# Interface variants of a nanobody against a PqqD family protein

The starting design was a nanobody (VHH) that sat across helices and strands of a PqqD family protein from Alphaproteobacteria, making most of its contact through CDR3.

Target sequence: MPTLSSHIRARSDLLSTEIDGETVMMDVESGQYFTLDVIGTRIWKALADPVEVAALCRTLETEFDAPLAMIERDVLALLADLQARNLITVER

Starting nanobody: QLQLVESGGGLVQAGGSMRLSCAASRNVATYIIGWHRQAPGKQRELVAKIYGGSTDYADSVKGRFTISRDNTKNTVYLQMNSLKVEDTAVYYCAAYIPFLNNIYWGQGTQVTVSS

Structure prediction before any mutation:
Amino acid sequence: MPTLSSHIRARSDLLSTEIDGETVMMDVESGQYFTLDVIGTRIWKALADPVEVAALCRTLETEFDAPLAMIERDVLALLADLQARNLITVER
Amino acid sequence: QLQLVESGGGLVQAGGSMRLSCAASRNVATYIIGWHRQAPGKQRELVAKIYGGSTDYADSVKGRFTISRDNTKNTVYLQMNSLKVEDTAVYYCAAYIPFLNNIYWGQGTQVTVSS
Repeated sequence: MPTLSSHIRARSDLLSTEIDGETVMMDVESGQYFTLDVIGTRIWKALADPVEVAALCRTLETEFDAPLAMIERDVLALLADLQARNLITVER
Repeated sequence: QLQLVESGGGLVQAGGSMRLSCAASRNVATYIIGWHRQAPGKQRELVAKIYGGSTDYADSVKGRFTISRDNTKNTVYLQMNSLKVEDTAVYYCAAYIPFLNNIYWGQGTQVTVSS
């Protein structure tokens, strides 16, 4: 499970495309597609290079009118799911 | 893939109580978990949801239904008290992740409340 101190990177070998600010990608285990909404897409793009989760959350705090603790909870939930789908790597 | 299996449904008299269980195939502590229901001829509606320490309920069930979870058993519960005939429906467990548009659904469990 990713933590705030984890460094996360999106896998670069995935099938994905962006439509109207949302990302459509394939769950490699099921072969079914799923969609990241506009905010999920923003996060996914930030994972193109390795990033510490805590730093990502602080950056998102400057972009959204939401408490940091709420951002941290929601980002960690997304990253846990992306990890379970084998879509991200923990760099350290 | 995350799988959700509902159980605990059945026949109950009005005014009675029933507890539904949603067993998840893996840890769902970080998920938004919701109970939805669909009565015959009606649209599926959210009944209750739990996310972290927060719970929320449809107005029609407030004070009668309680959602809870046991993360050590990967199970979410819906305690239904003071049941009414209008609570008759198929009850579905659903799991959501923030920022995803996809929802994991269970297959449902029938609840029938007789007068």

Residues are numbered sequentially along each chain, without an antibody numbering scheme. In CDR3, I97, P98 and F99 lay against the target's helices, L100 spanned helix and strand, and N101 and N102 ran beside the strand around target T35. Binder T30, Y31, Y51 and Y104 met the helical stretch from target R73 to R85.

All structures and outcomes described here were computed from models of the interface, and none was measured. Each variant was made from, and compared with, the best design so far, called the incumbent.

## The CDR3 loop across helices and strand

The edit P98->L replaced a binder proline that rested on target D74. Predicted affinity was lower. The variant could not be placed reliably, so its contacts are unknown, but proline restricts the backbone and may have helped shape the loop.

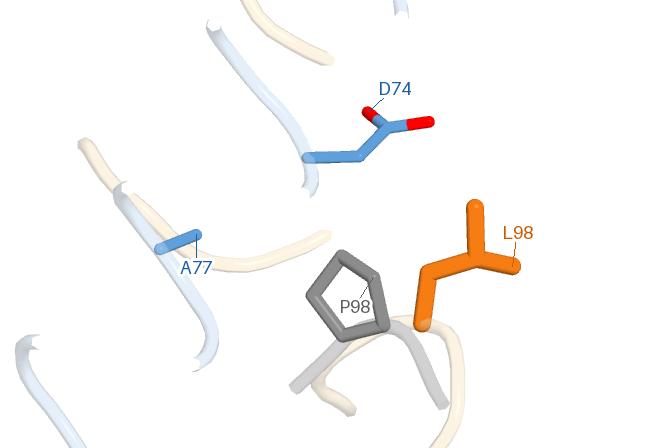
Binder edit P98->L near target D74 and A77, with the old side chain in gray, the new one in orange and target residues in blue. Each close-up shows one of several predicted models, with close polar atoms joined by dashes; the description keeps to bonds found in a majority of the models.

F99->G removed a ring that lay among target I39, G40, I43, D74, V75 and L78, at a position whose backbone hydrogen-bonded to that of target D37. Predicted affinity fell sharply, and no dependable binding geometry emerged. Glycine probably left this largely hydrophobic pocket empty.

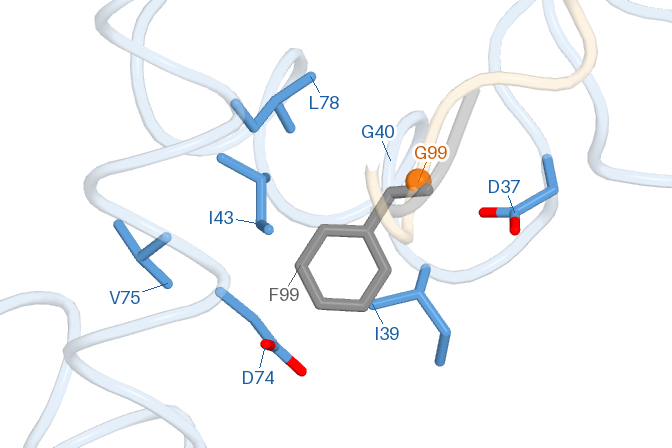
Binder edit F99->G among target D37, I39, G40, I43, D74, V75 and L78.

Binder L100 touched target F34, L36 and L78, and L100->F made it aromatic. The variant had much lower predicted affinity. Its placement was uncertain, although a broad, rigid ring may fit less easily than leucine between strand and helix.

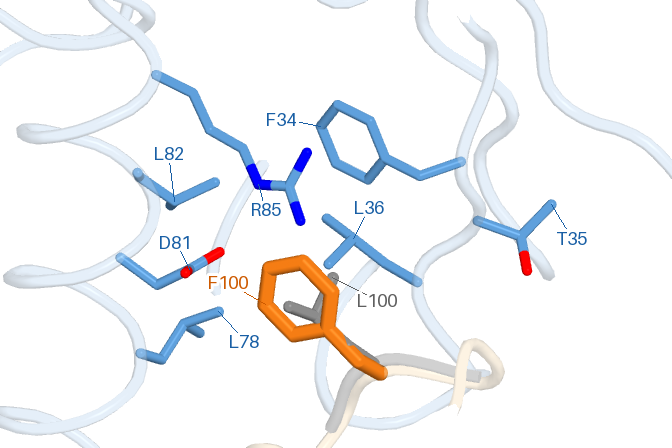
Binder edit L100->F with target F34, L36, L78 and R85.

F99->V put a small, branched hydrophobic residue in place of the ring beside target I39, I43 and L78. Predicted affinity was far lower, with no trustworthy model of the complex. Hydrophobic character alone was apparently insufficient, perhaps because valine cannot reach as deep.

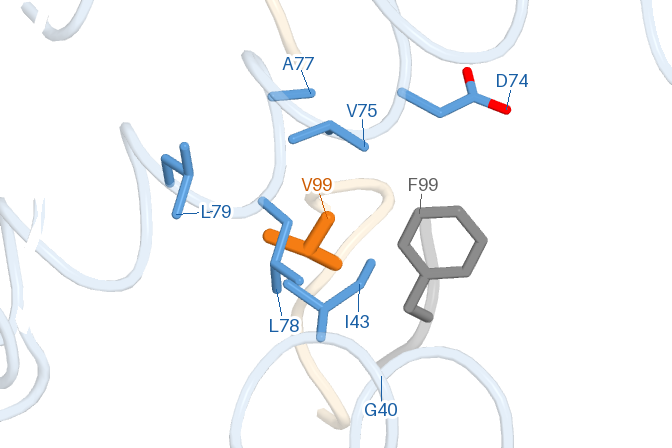
Binder edit F99->V, overlaid on the incumbent's pose, near target G40, I43, V75 and L78.

At the strand, binder N102 leaned on target F34 and hydrogen-bonded to the backbone of T35. The edit N102->I lowered predicted affinity greatly and left the binding mode unresolved. An isoleucine side chain cannot form hydrogen bonds, so loss of the link to the target backbone is a plausible cause.

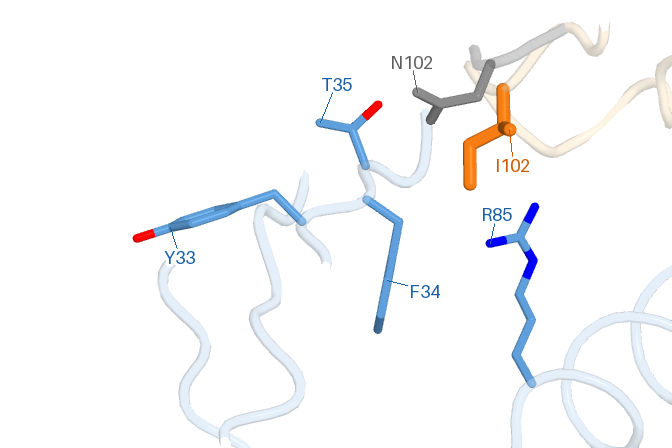
Binder edit N102->I beside target Y33, F34, T35 and R85.

F99->T offered a short, hydroxyl-bearing side chain to the pocket where the ring had met target I39, I43 and L78. Much lower affinity was predicted, and the nanobody had no well-defined position. Threonine was probably too small to replace the ring's packing.

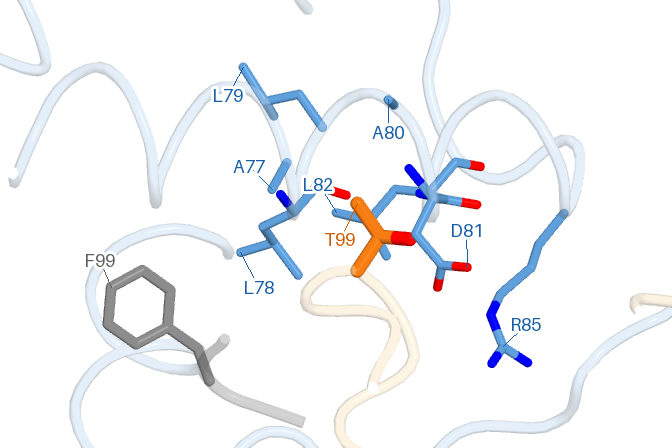
Binder edit F99->T, overlaid on the incumbent's pose, with target A77, L78, D81 and L82.

P98->N exchanged the proline on target D74 for a polar amide. Predicted affinity dropped steeply. No new contacts could be assigned with confidence, but asparagine allows much more backbone freedom and may have loosened the turn that presented binder F99.

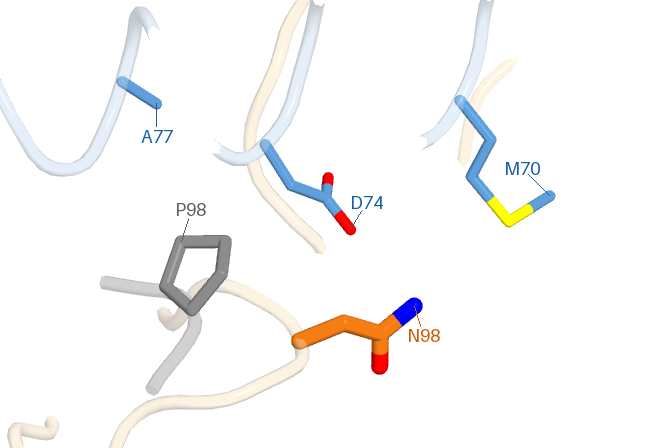
Binder edit P98->N near target M70, D74 and A77.

N101->Y altered a residue that hydrogen-bonded to target E22, paired backbone to backbone with T35 and lay against T35 and D37. The result was lower predicted affinity and an uncertain pose. A bulky, neutral ring may have been a poor match for this acidic patch.

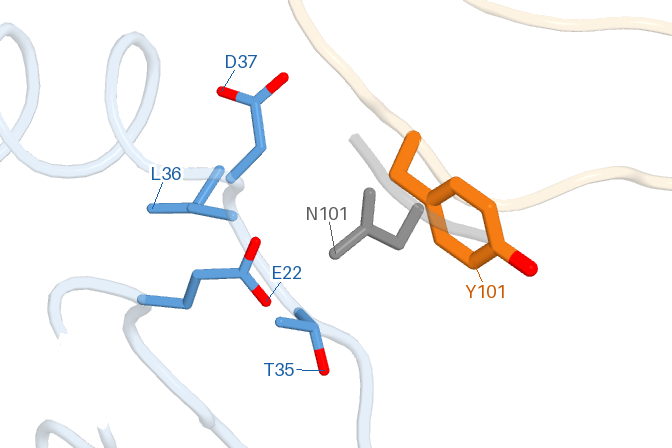
Binder edit N101->Y, overlaid on the incumbent's pose, beside target E22, T35, L36 and D37.

N101->K placed a positive charge at the same site, where asparagine had met target E22, T35 and D37. Predicted affinity was higher, and this variant became the incumbent. K101 retained the backbone bond to T35, touched all three residues and formed a salt bridge with E22. Charge complementarity, delivered by a flexible side chain, likely explained the gain.

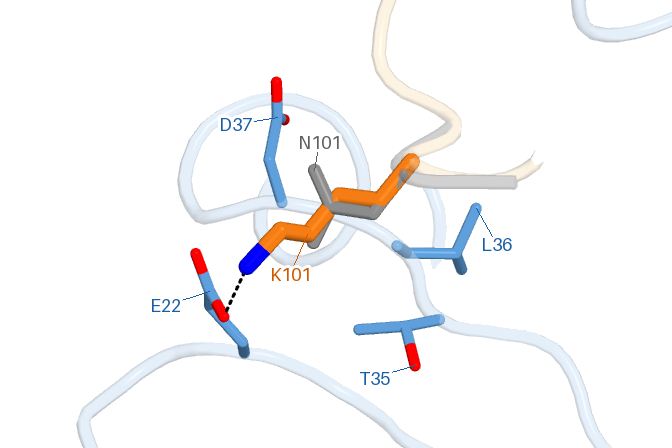
Binder edit N101->K beside target E22, T35, L36 and D37.

## The helical face and its surroundings

In the incumbent carrying K101, binder P98 contacted target D74 and A77. With P98->W, predicted affinity was far lower, and the complex could not be modelled convincingly. Loss of proline's constraint was again a possible cause, perhaps compounded by tryptophan's bulk.

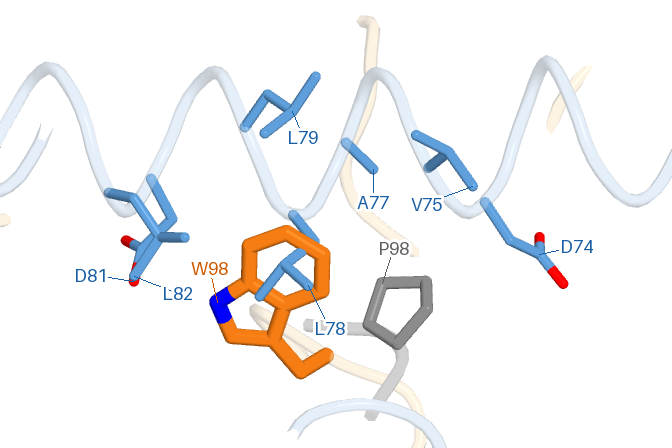
Binder edit P98->W, overlaid on the incumbent's pose, near target D74, A77, L78 and D81.

In CDR1, T30->M lengthened a side chain that touched target A77. Predicted affinity was essentially unchanged, and the edit was not kept. M30 reached target L76 as well as A77, and binder Y31 settled against target D81. The added contact may have been too peripheral to matter.

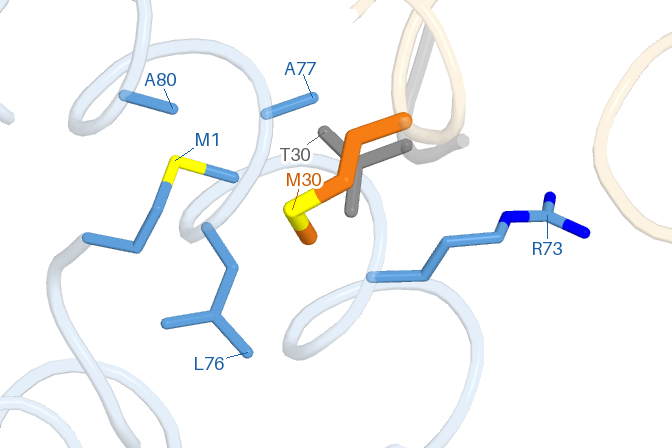
Binder edit T30->M with target R73, L76, A77 and A80.

I97->V shortened by one carbon a side chain lying against target L78 and D81. Predicted affinity was much higher, and V97 joined K101 in the incumbent. Valine touched the same residues, while binder R26 gained contact with target A84 and binder Y31 packed against D81. The local contacts did not explain so large a change, although a smaller residue may have let the neighbouring loop seat better.

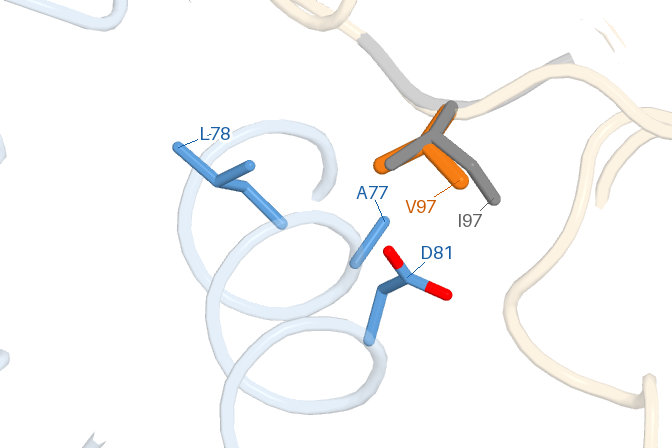
Binder edit I97->V against target A77, L78 and D81.

F99->Y added a hydroxyl to the ring, which now contacted target I39, G40, I43, D74 and L78. Predicted affinity stayed about level, so F99 was retained. Tyrosine preserved those contacts and the backbone bond to target D37, and also touched V75. Set against the smaller replacements, this suggested that the aromatic ring was what the pocket required.

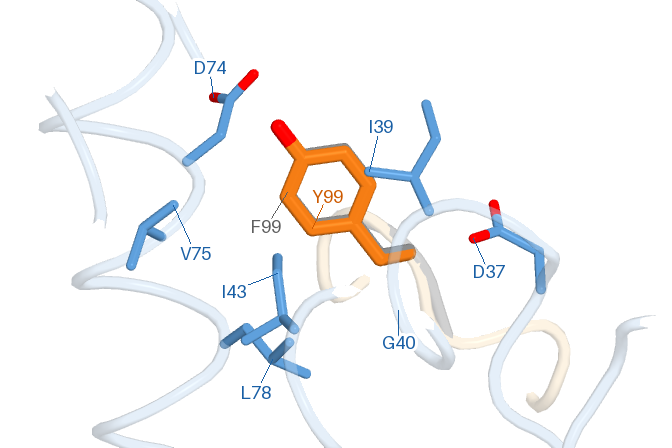
Binder edit F99->Y among target D37, I39, G40, I43, D74, V75 and L78.

Y96->R changed a CDR3 residue that had no persistent contact with the target. The variant showed higher predicted affinity and became the incumbent. R96 made no lasting contact either. Elsewhere, binder V97 gained target A77 and binder L100 gained target L36 and R85, while binder R26 and P98 lost target A84 and A77, respectively. An indirect effect on loop shape is possible, but the contacts left the cause open.

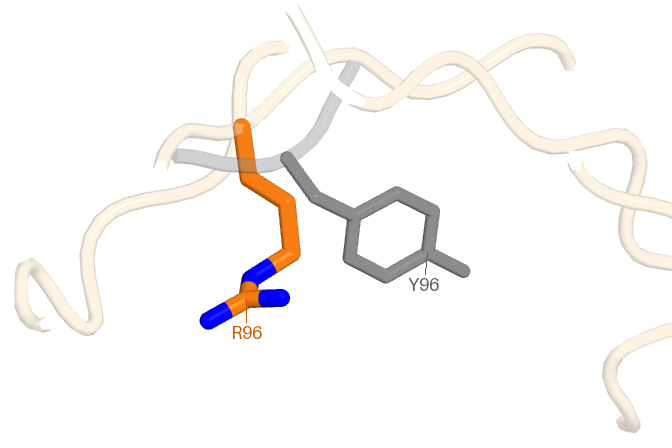
Binder edit Y96->R, with no target residue near enough to be drawn.

V97->S introduced a small polar residue where valine touched target A77, L78 and D81. There was little difference in predicted affinity, and V97 stayed. Serine contacted only D81, to which it hydrogen-bonded. Binder P98 and F99 picked up packing on target A77 and D37, respectively, while binder R26 lost a salt bridge to D81. These changes may have cancelled, and small size seemed to matter more here than hydrophobicity.

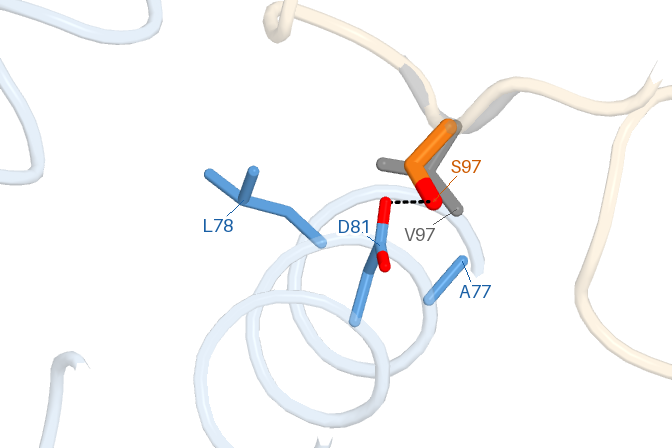
Binder edit V97->S against target A77, L78 and D81.

## The junction of strand and helix

Binder L100 now lay between target L36 and R85, and L100->Y supplied a ring able to form hydrogen bonds. Predicted affinity was much lower. Y100 nevertheless touched target L36, L78, D81 and L82 and hydrogen-bonded to D81 and R85. Some neighbours gained packing, but binder N102 lost a bond to the backbone of target Y33, and binder Y31 and V97 lost packing on target D81 and A77, respectively. Accommodating the ring probably disturbed the surrounding interface more than its own contacts could repay.

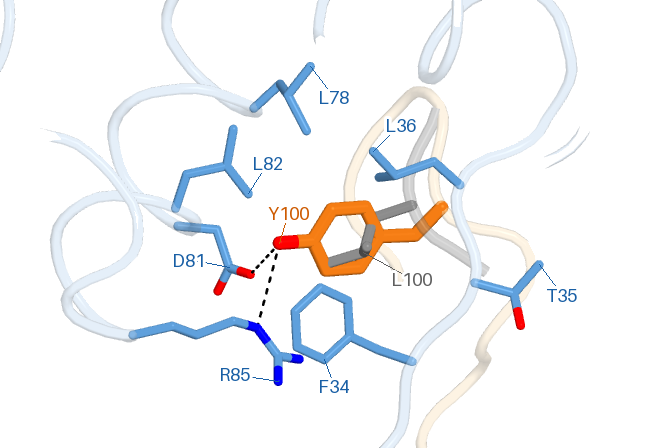
Binder edit L100->Y with target L36, L78, D81, L82 and R85.

L100->R replaced the same leucine, between target L36 and R85, with a long cationic side chain. A large fall in predicted affinity followed. R100 rested on target F34 and formed a salt bridge with D81, but sat near the positive charge of R85. Binder R26 lost its own bridge to D81, and binder Y31 and V97 again lost packing. As with the aromatic replacements, excess size was a likely problem, here perhaps worsened by repulsion and competition for D81.

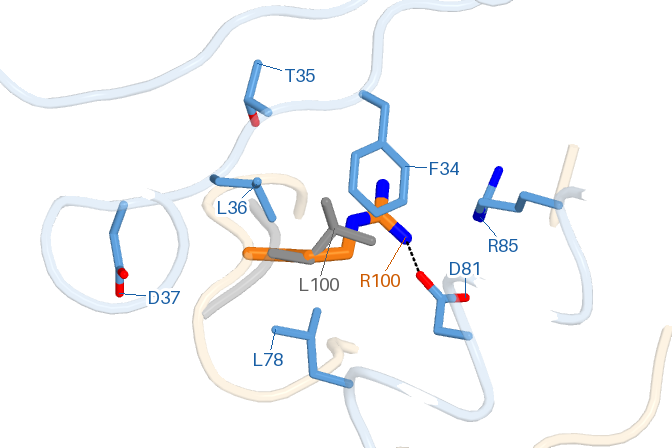
Binder edit L100->R with target F34, L36, D81 and R85.

## The interface as a whole

The best design carried N101->K, I97->V and Y96->R. Its predicted affinity was far higher than that of the starting design, and its interface was modelled with confidence.

Final nanobody: QLQLVESGGGLVQAGGSMRLSCAASRNVATYIIGWHRQAPGKQRELVAKIYGGSTDYADSVKGRFTISRDNTKNTVYLQMNSLKVEDTAVYYCAARVPFLKNIYWGQGTQVTVSS

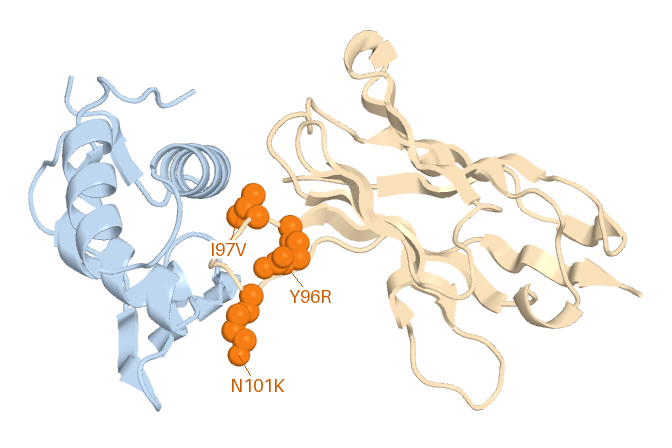
The final complex, with the target in pale blue, the binder in pale orange and side chains that differ from the start as orange spheres.

The predictions favored an interface carried by binder positions 97 to 102. Against the helices, they called for a small residue at 97 (valine or serine), proline at 98, and phenylalanine or tyrosine at 99 to fill the pocket formed by target I39, G40, I43 and L78. Toward the strands, they preferred leucine at 100, lysine at 101 opposite target E22, and asparagine at 102 to bond with the backbone of target Y33 and T35. Arginine at 96 was favored without steady contact. Around this core, binder R26, Y31, Y51 and Y104 supplied polar contacts to the patch of target D74, D81 and R85, although no edit tested them.

The changes to avoid, on these predictions, were replacing the proline, shrinking the ring at 99, and using isoleucine at 97 or 102 or tyrosine at 101. Aromatic residues and arginine at 100 were also disfavored, even where they made new polar contacts with the target.